Side-chain swaps in a minibinder for a bacterial Pleckstrin homology domain

The starting design was a helical minibinder of 74 residues, set against a Pleckstrin homology domain-containing protein from Bacillota.

Target: MQELLVKGEEAVAAYKTIRDSAVFTNKRLIVRDAQGLSGKKVEIYSLPYTSINMWSTENAGKLLDLNAEVELWTRAGHIKVNLRKGIDVRKFDRLIANAILKN

Starting binder: SAEAEALERMKFEVRVGVIAMARRGFTREEIEENFQKLLAFYKRRKAGMSEKSWNRLEEEFYKFLDEALAEAAQ

In silico complex, binder last:
């Protein structure tokens, strides 16, 4: 992960996902996707916070201890990220909101 | 209540998105279109919400939109 960061970029928070990980930096959201949206084995998506128009986080199904689903409505399209169970969705919501509003 | 809490979370998410899009120069129509996609998503995932709550969310959206567009015009 550190090898992906540029000058002046620091990781702020990291979350395990079903397909790999999602990392918030002071500049962007980095999503590693082991299977990829294009069907390739491993893809890395760089989502500047300014590219995220709206988002929503919801628990999968009706049970709170299931995986959380994050939907991102971006300039490039609709992106879905599945966070592993046990992640505090309210904290995730606040983190992404702050990142969006500061940029 | 669980319904009231869900509504407050949706309002929070909507407000942030509206502010962000307005600051980036999106038109009212573009922001409305994006909200309709999000609203359709909410309705598919939150089936236990009353119609009154959906109406309230839409009312709050237009308030947020007016405020955000006015702020961006300054």
């Amino acid at each position: 992960m550190q090898e992906l960061l540029v000058k002046g970029e620091e990781a702020v928070a990291a979350y395990k996902t079903i397909r790999d990980s999602a990392v918030f930096t002071n500049k962007r959201l980095i999503v590693r996707d082991a299977q990829g949206l294009s069907g390739k084995k491993v893809e890395i998506y760089s989502l500047p916070y300014t590219s995220i128009n709206m988002w929503s986080t919801e628990n999968a199904g009706k049970l709170l201890d299931l995986n959380a689903e994050v939907e991102l409505w971006t300039r490039a399209g609709h992106i879905k990220v599945n966070l592993r169970k046990g992640i505090d969705v309210r904290k995730f919501d606040r983190l992404i909101a702050n990142a969006i509003l500061k940029n | 209540s669980a319904e009231a809490e869900a509504l407050e979370r949706m309002k929070f998410e909507v407000r942030v998105g509206v502010i962000a899009m307005a600051r980036r120069g999106f038109t009212r129509e573009e922001i409305e279109e994006n909200f309709q996609k999000l609203l359709a998503f909410y309705k598919r995932r939150k089936a236990g919400m009353s119609e009154k709550s959906w109406n309230r969310l839409e009312e709050e959206f237009y308030k947020f939109l007016d405020e955000a567009l006015a702020e961006a015009a300054q």

The binder's first helix lay across a target strand and helix, with F12, V16 and I19 against a patch formed by target W55, A97, I100 and L101. Polar residues flanked them, including E13 near target S56 and R24 near target T50. From the second helix, N34, L38 and F41 covered target M54, S56, E71 and W73.

All structures and binding outcomes here were computed from a model's assessment of the interface, and none was measured. Each variant was built from, and compared with, the best design so far, called the template. Swaps always refer to the binder.

1. R24->M replaced a first-helix arginine that hydrogen-bonded to the backbone of target Y49, T50 and I52, and also to N53. The predicted verdict on this variant was strongly detrimental. The model could no longer place the binder reliably. Methionine has length but no side-chain hydrogen-bond donors, so the swap probably removed an anchor.

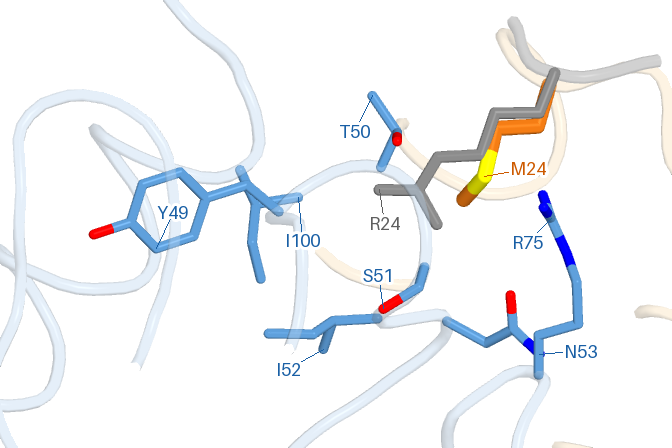
R24->M near target Y49, T50, I52 and N53, with the old side chain in gray, the new one in orange and target residues in blue. Dashes in these pictures mark polar contacts in a single prediction; the text follows the consensus of the predictions, so the two can differ.

2. V16->A shortened a first-helix residue nestled among target W55, A97, I100 and L101. What it did, in the prediction, was sharply reduce binding. No dependable binding position emerged. Alanine was likely too small to fill this hydrophobic spot.

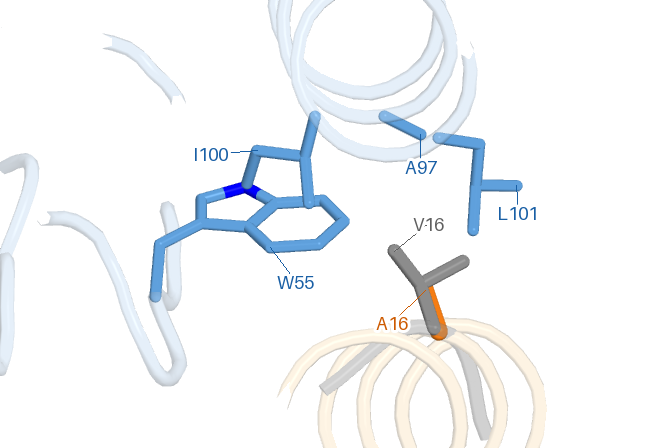
V16->A, laid onto the earlier design's pose, with target W55, A97, I100 and L101.

3. F12->W enlarged the ring that rested against target W55, D93 and A97. It presumably made the binder inferior to the template at binding the target. Tryptophan kept W55 and A97 but lost D93. Some polar contacts formed elsewhere, while binder E5, R9 and E13 lost bonds to target R90, T57 and S56, respectively. The bulkier ring may have nudged the first helix out of position.

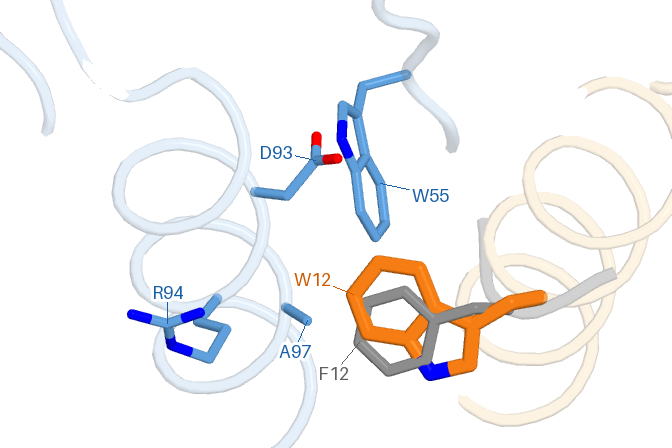
F12->W with target W55, D93, R94 and A97.

4. G17->S added a small side chain where the first helix only grazed target N53 and M54. In terms of predicted binding, it was an improvement. Serine settled against M54, plausibly filling a small gap, and it may also have steadied the helix, being less flexible than glycine. This variant became the template.

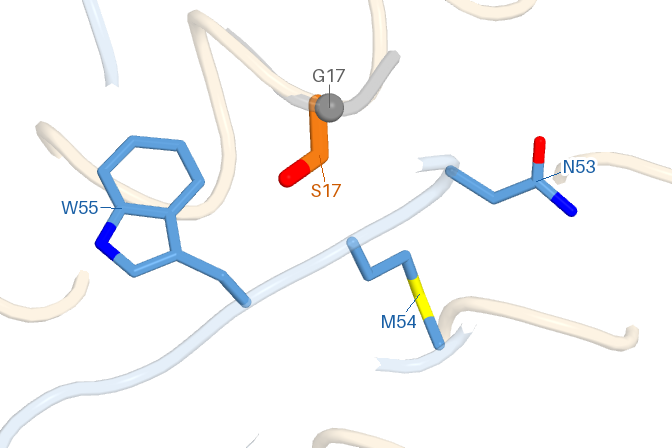
G17->S with target N53, M54 and W55.

5. A6->L and E13->R came together. A6 had no lasting contact with the target, while E13 hydrogen-bonded to target S56 and T57 but held its negative charge near D93. The computed verdict was beneficial. L6 stayed clear of the target, and R13 formed a salt bridge with D93 and hydrogen bonds with T57. Binder S17 and N34 also gained bonds to target N53, though some other contacts lapsed. Relieving the repulsion with D93 was a plausible cause, but neither swap was tested alone. Both entered the template.

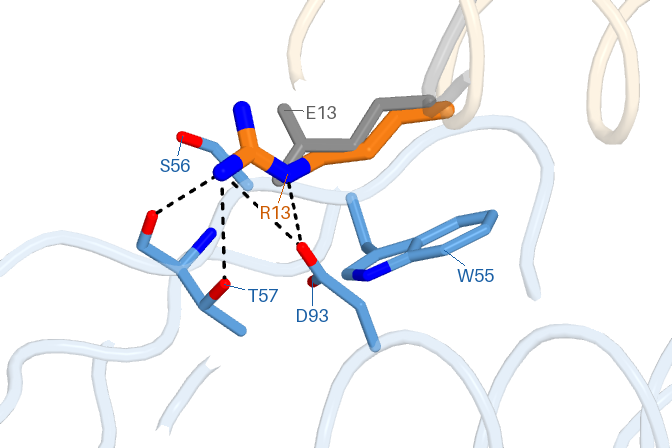
E13->R with target W55, S56, T57 and D93.

6. S1->A changed the binder's first residue, which lay away from the interface. Its modelled effect was to reduce binding. Alanine was no more involved with the target, and binder E5 even regained a salt bridge with target R90. The contacts did not explain the loss.

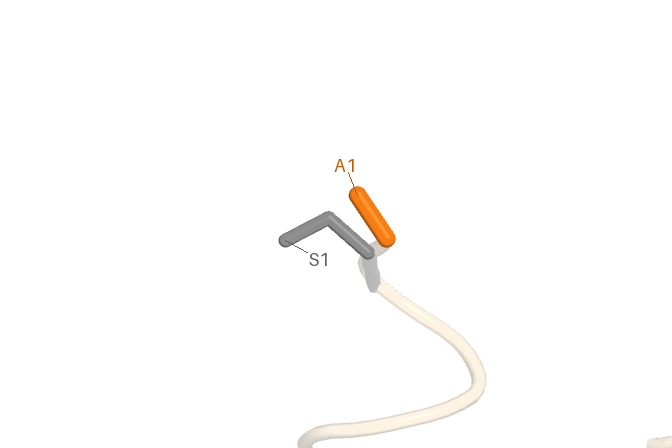
S1->A, with no target residue close enough to be drawn.

7. E5->D shortened an acidic residue that by then only brushed target R90. For binding, it presumably left the binder on par with the template, which was kept. Aspartate made no regular contact, suggesting that this edge of the interface had been contributing little.

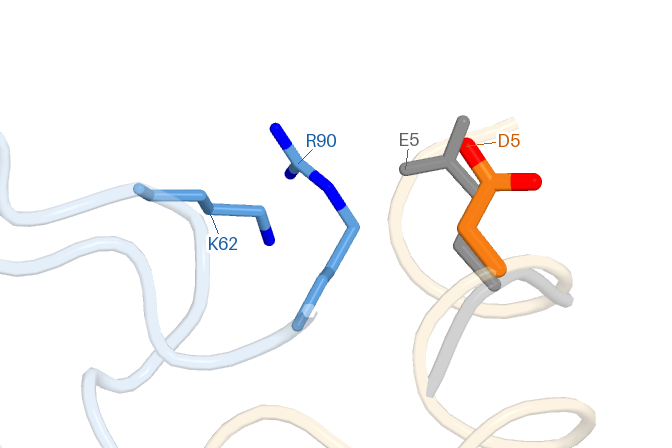
E5->D with target K62 and R90.

8. R9->E reversed the charge of a first-helix residue in faint contact with target R90 and D93. In predicted binding, it was neither a gain nor a loss. Glutamate formed a salt bridge with R90, while binder F12 lost touch with target D93. The changes may have cancelled, or the new ion pair may have been worth little in competition with water.

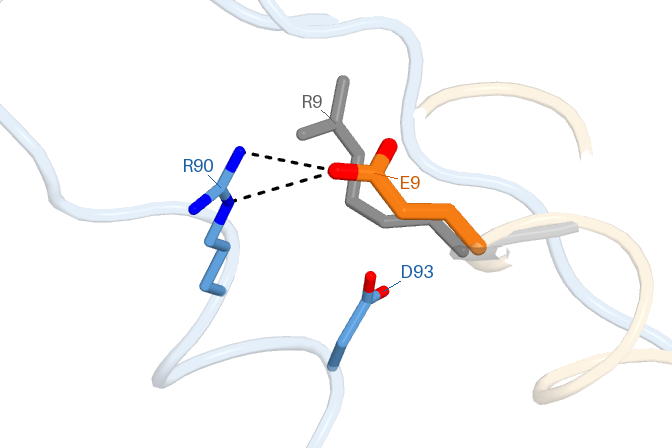
R9->E with target R90 and D93.

9. R13->Y replaced the arginine that lay against target W55 and S56, hydrogen-bonded to T57 and paired with D93. The predicted verdict was inconsequential. Tyrosine kept the same neighbours and traded the salt bridge for a hydrogen bond to D93. A positive charge was apparently not required here.

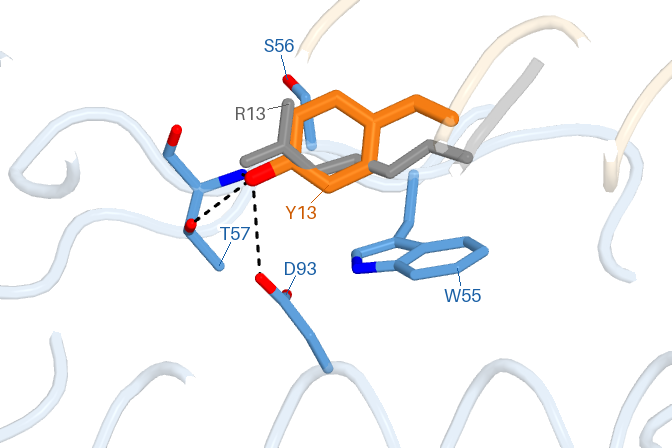
R13->Y with target W55, S56, T57 and D93.

10. A2->V and R24->Q were combined. A2 sat off the interface, and R24 bonded to the backbone of target Y49, T50 and I52. What the pair did, by computation, was greatly reduce binding. V2 remained uninvolved, while Q24 touched T50 but made none of the backbone bonds. Binder M21 and F35 also lost contact with target M54. The result of R24->M pointed to position 24 as the likelier cause, though this variant could not separate the swaps.

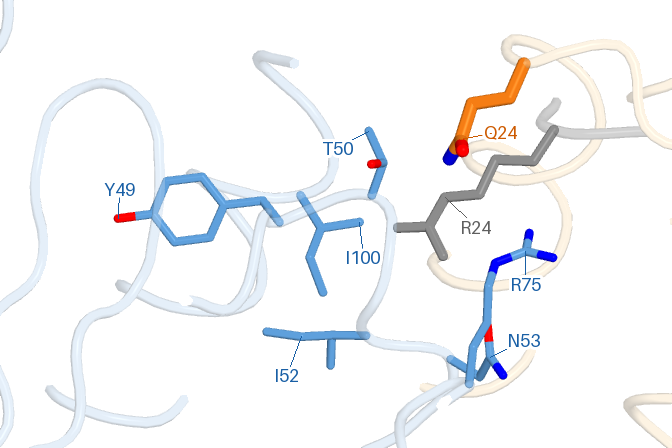
R24->Q with target Y49, T50, I52 and N53.

11. R24->Y put an aromatic ring in place of the same arginine, with its bonds to target Y49, T50 and I52. It was predicted to make the binder far inferior to the template. The model found no convincing arrangement for the complex. Like methionine and glutamine, tyrosine probably could not match arginine's long reach and fan of donors, which suit a cluster of backbone carbonyls.

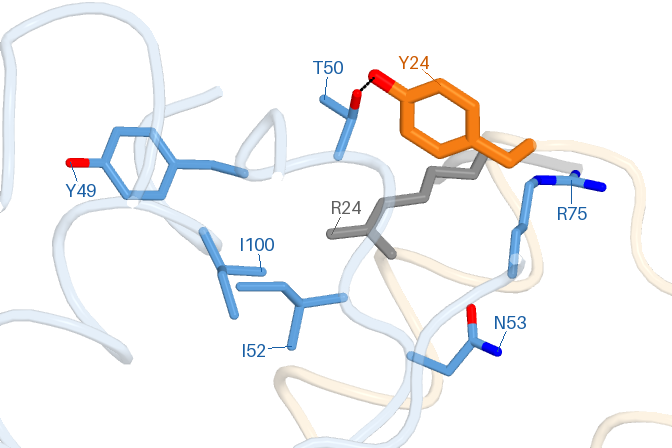
R24->Y with target Y49, T50, I52 and N53.

12. R23->L and F26->S altered the end of the first helix and the following loop. R23 had just reached target L101, and F26 had leaned on target N53. In modelled binding, the pair was a step backward. Neither new residue engaged the target, and binder R13, M21 and N34 lost contacts with target T57, M54 and N53, respectively. This end of the interface may have loosened, through either swap or both.

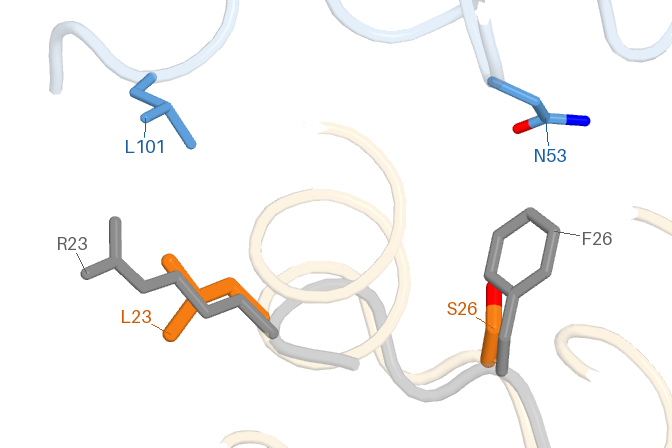
F26->S and R23->L with target N53 and L101.

13. R13->N put a short, neutral side chain where arginine had spanned target W55, S56, T57 and D93. The computed verdict was inconsequential. Asparagine touched only W55, but binder R9 picked up a bond to the backbone of target T57, and binder E5 paired with target R90. These neighbours may have compensated.

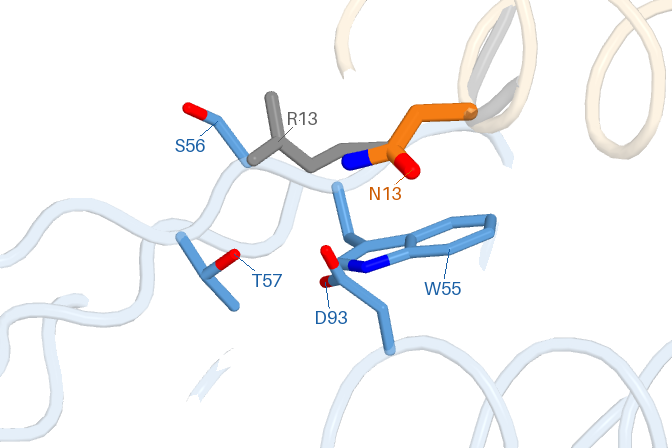
R13->N with target W55, S56, T57 and D93.

14. R13->I offered a nonpolar replacement for that arginine, the partner of target T57 and D93. What it did, in the model, was leave binding about as it was. Isoleucine also touched only W55, and binder R9 again took over the T57 backbone bond. With arginine, tyrosine, asparagine and isoleucine all comparable, any benefit from the earlier E13->R probably lay in removing the acid. The template kept R13.

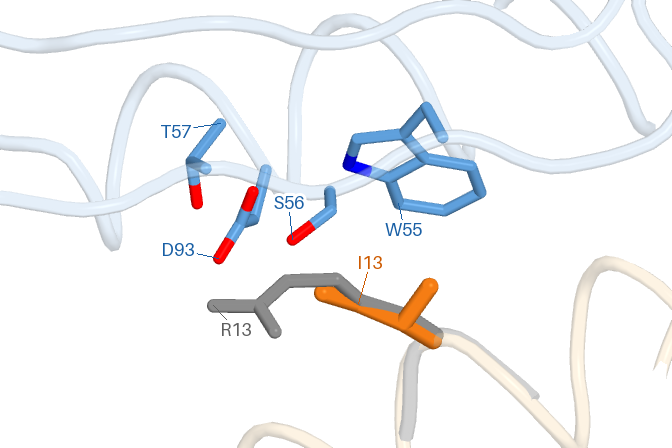
R13->I with target W55, S56, T57 and D93.

15. K46->Y changed a loop residue just past the second helix. The lysine had paired with target E58 in the starting design but had no persistent contact in the template. The swap presumably made the binder superior at binding the target. Tyrosine lay against E58 and hydrogen-bonded to it, while binder F12, R13 and K37 gained contacts with target W55, S56 and W73, respectively. A stiff ring with a hydroxyl may have held this edge better than a flexible lysine. Y46 joined the template.

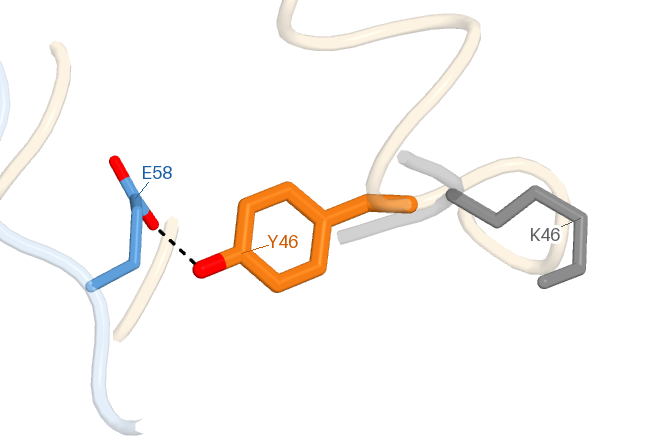
K46->Y with target E58.

16. F26->T removed the loop ring that leaned on target N53. In expected binding, it was neither a gain nor a loss. Threonine did not keep the contact, so the ring appeared dispensable. That cast some suspicion on R23->L in variant 12, although serine and threonine need not behave alike.

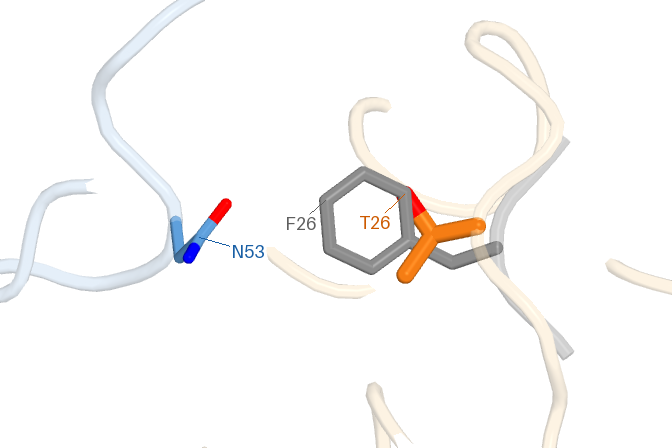
F26->T with target N53.

17. A20->L enlarged a first-helix residue that lightly touched target I100 and L101. The predicted verdict was strongly detrimental. The binder no longer docked with any certainty. Although those neighbours were hydrophobic, there was probably no room for leucine, which could have wedged the helix away between V16 and R24.

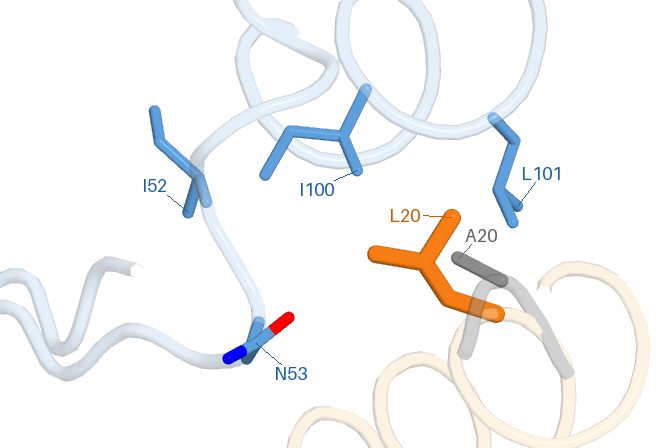
A20->L with target I52, N53, I100 and L101.

18. V18->F enlarged a first-helix residue that skimmed target M54. Its computed effect was to leave binding essentially unchanged. The ring met M54, as did binder V14, and binder R9 formed a salt bridge with target D93. The site seemed to have room for bulk without rewarding it, and the template kept V18.

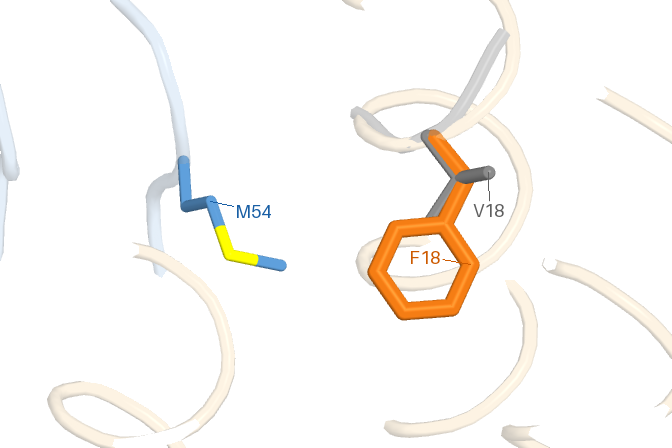
V18->F with target M54.

19. N34->D placed a charge on a second-helix residue that hydrogen-bonded to target N53 and lay against N53 and M54. It presumably left the binder on par with the template in binding. Aspartate kept the hydrogen bond and the M54 contact, though binder F26 lost touch with target N53. Either side chain could accept a hydrogen bond, which likely explained the tolerance.

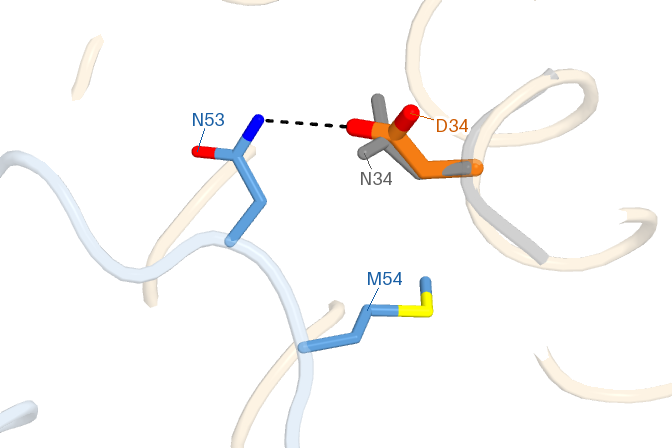
N34->D with target N53 and M54.

The best design overall was variant 15, carrying A6->L, E13->R, G17->S and K46->Y. Its interface was modelled with confidence, and its predicted binding was far better than that of the starting design.

Final binder: SAEAELLERMKFRVRVSVIAMARRGFTREEIEENFQKLLAFYKRRYAGMSEKSWNRLEEEFYKFLDEALAEAAQ

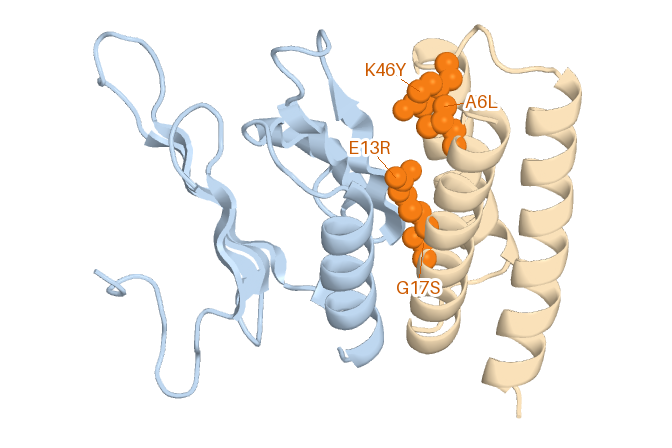
The whole final complex, with the target in pale blue, the binder in pale orange and the side chains that differ from the start as orange spheres.

For this target, the predictions favored a closely fitted first helix. They called for arginine at binder position 24, bonded to the backbone of target Y49, T50 and I52. Against the target patch of W55, A97 and L101, they preferred valine to alanine at 16, phenylalanine to tryptophan at 12, and a small alanine to leucine at 20. Serine at 17 suited target M54, and tyrosine at 46 suited target E58. Binder L38 and F41 covered target W73 in both the starting and final designs, but were never varied.

Position 13 accepted varied side chains, though an acid beside target D93 was probably best avoided. Positions 5, 9, 18 and 34 tolerated the swaps tried, as did 26 when changed alone. The predictions gave reason to keep S1 and, less certainly, R23. Above all, they argued against replacing R24, shrinking V16 or crowding position 20.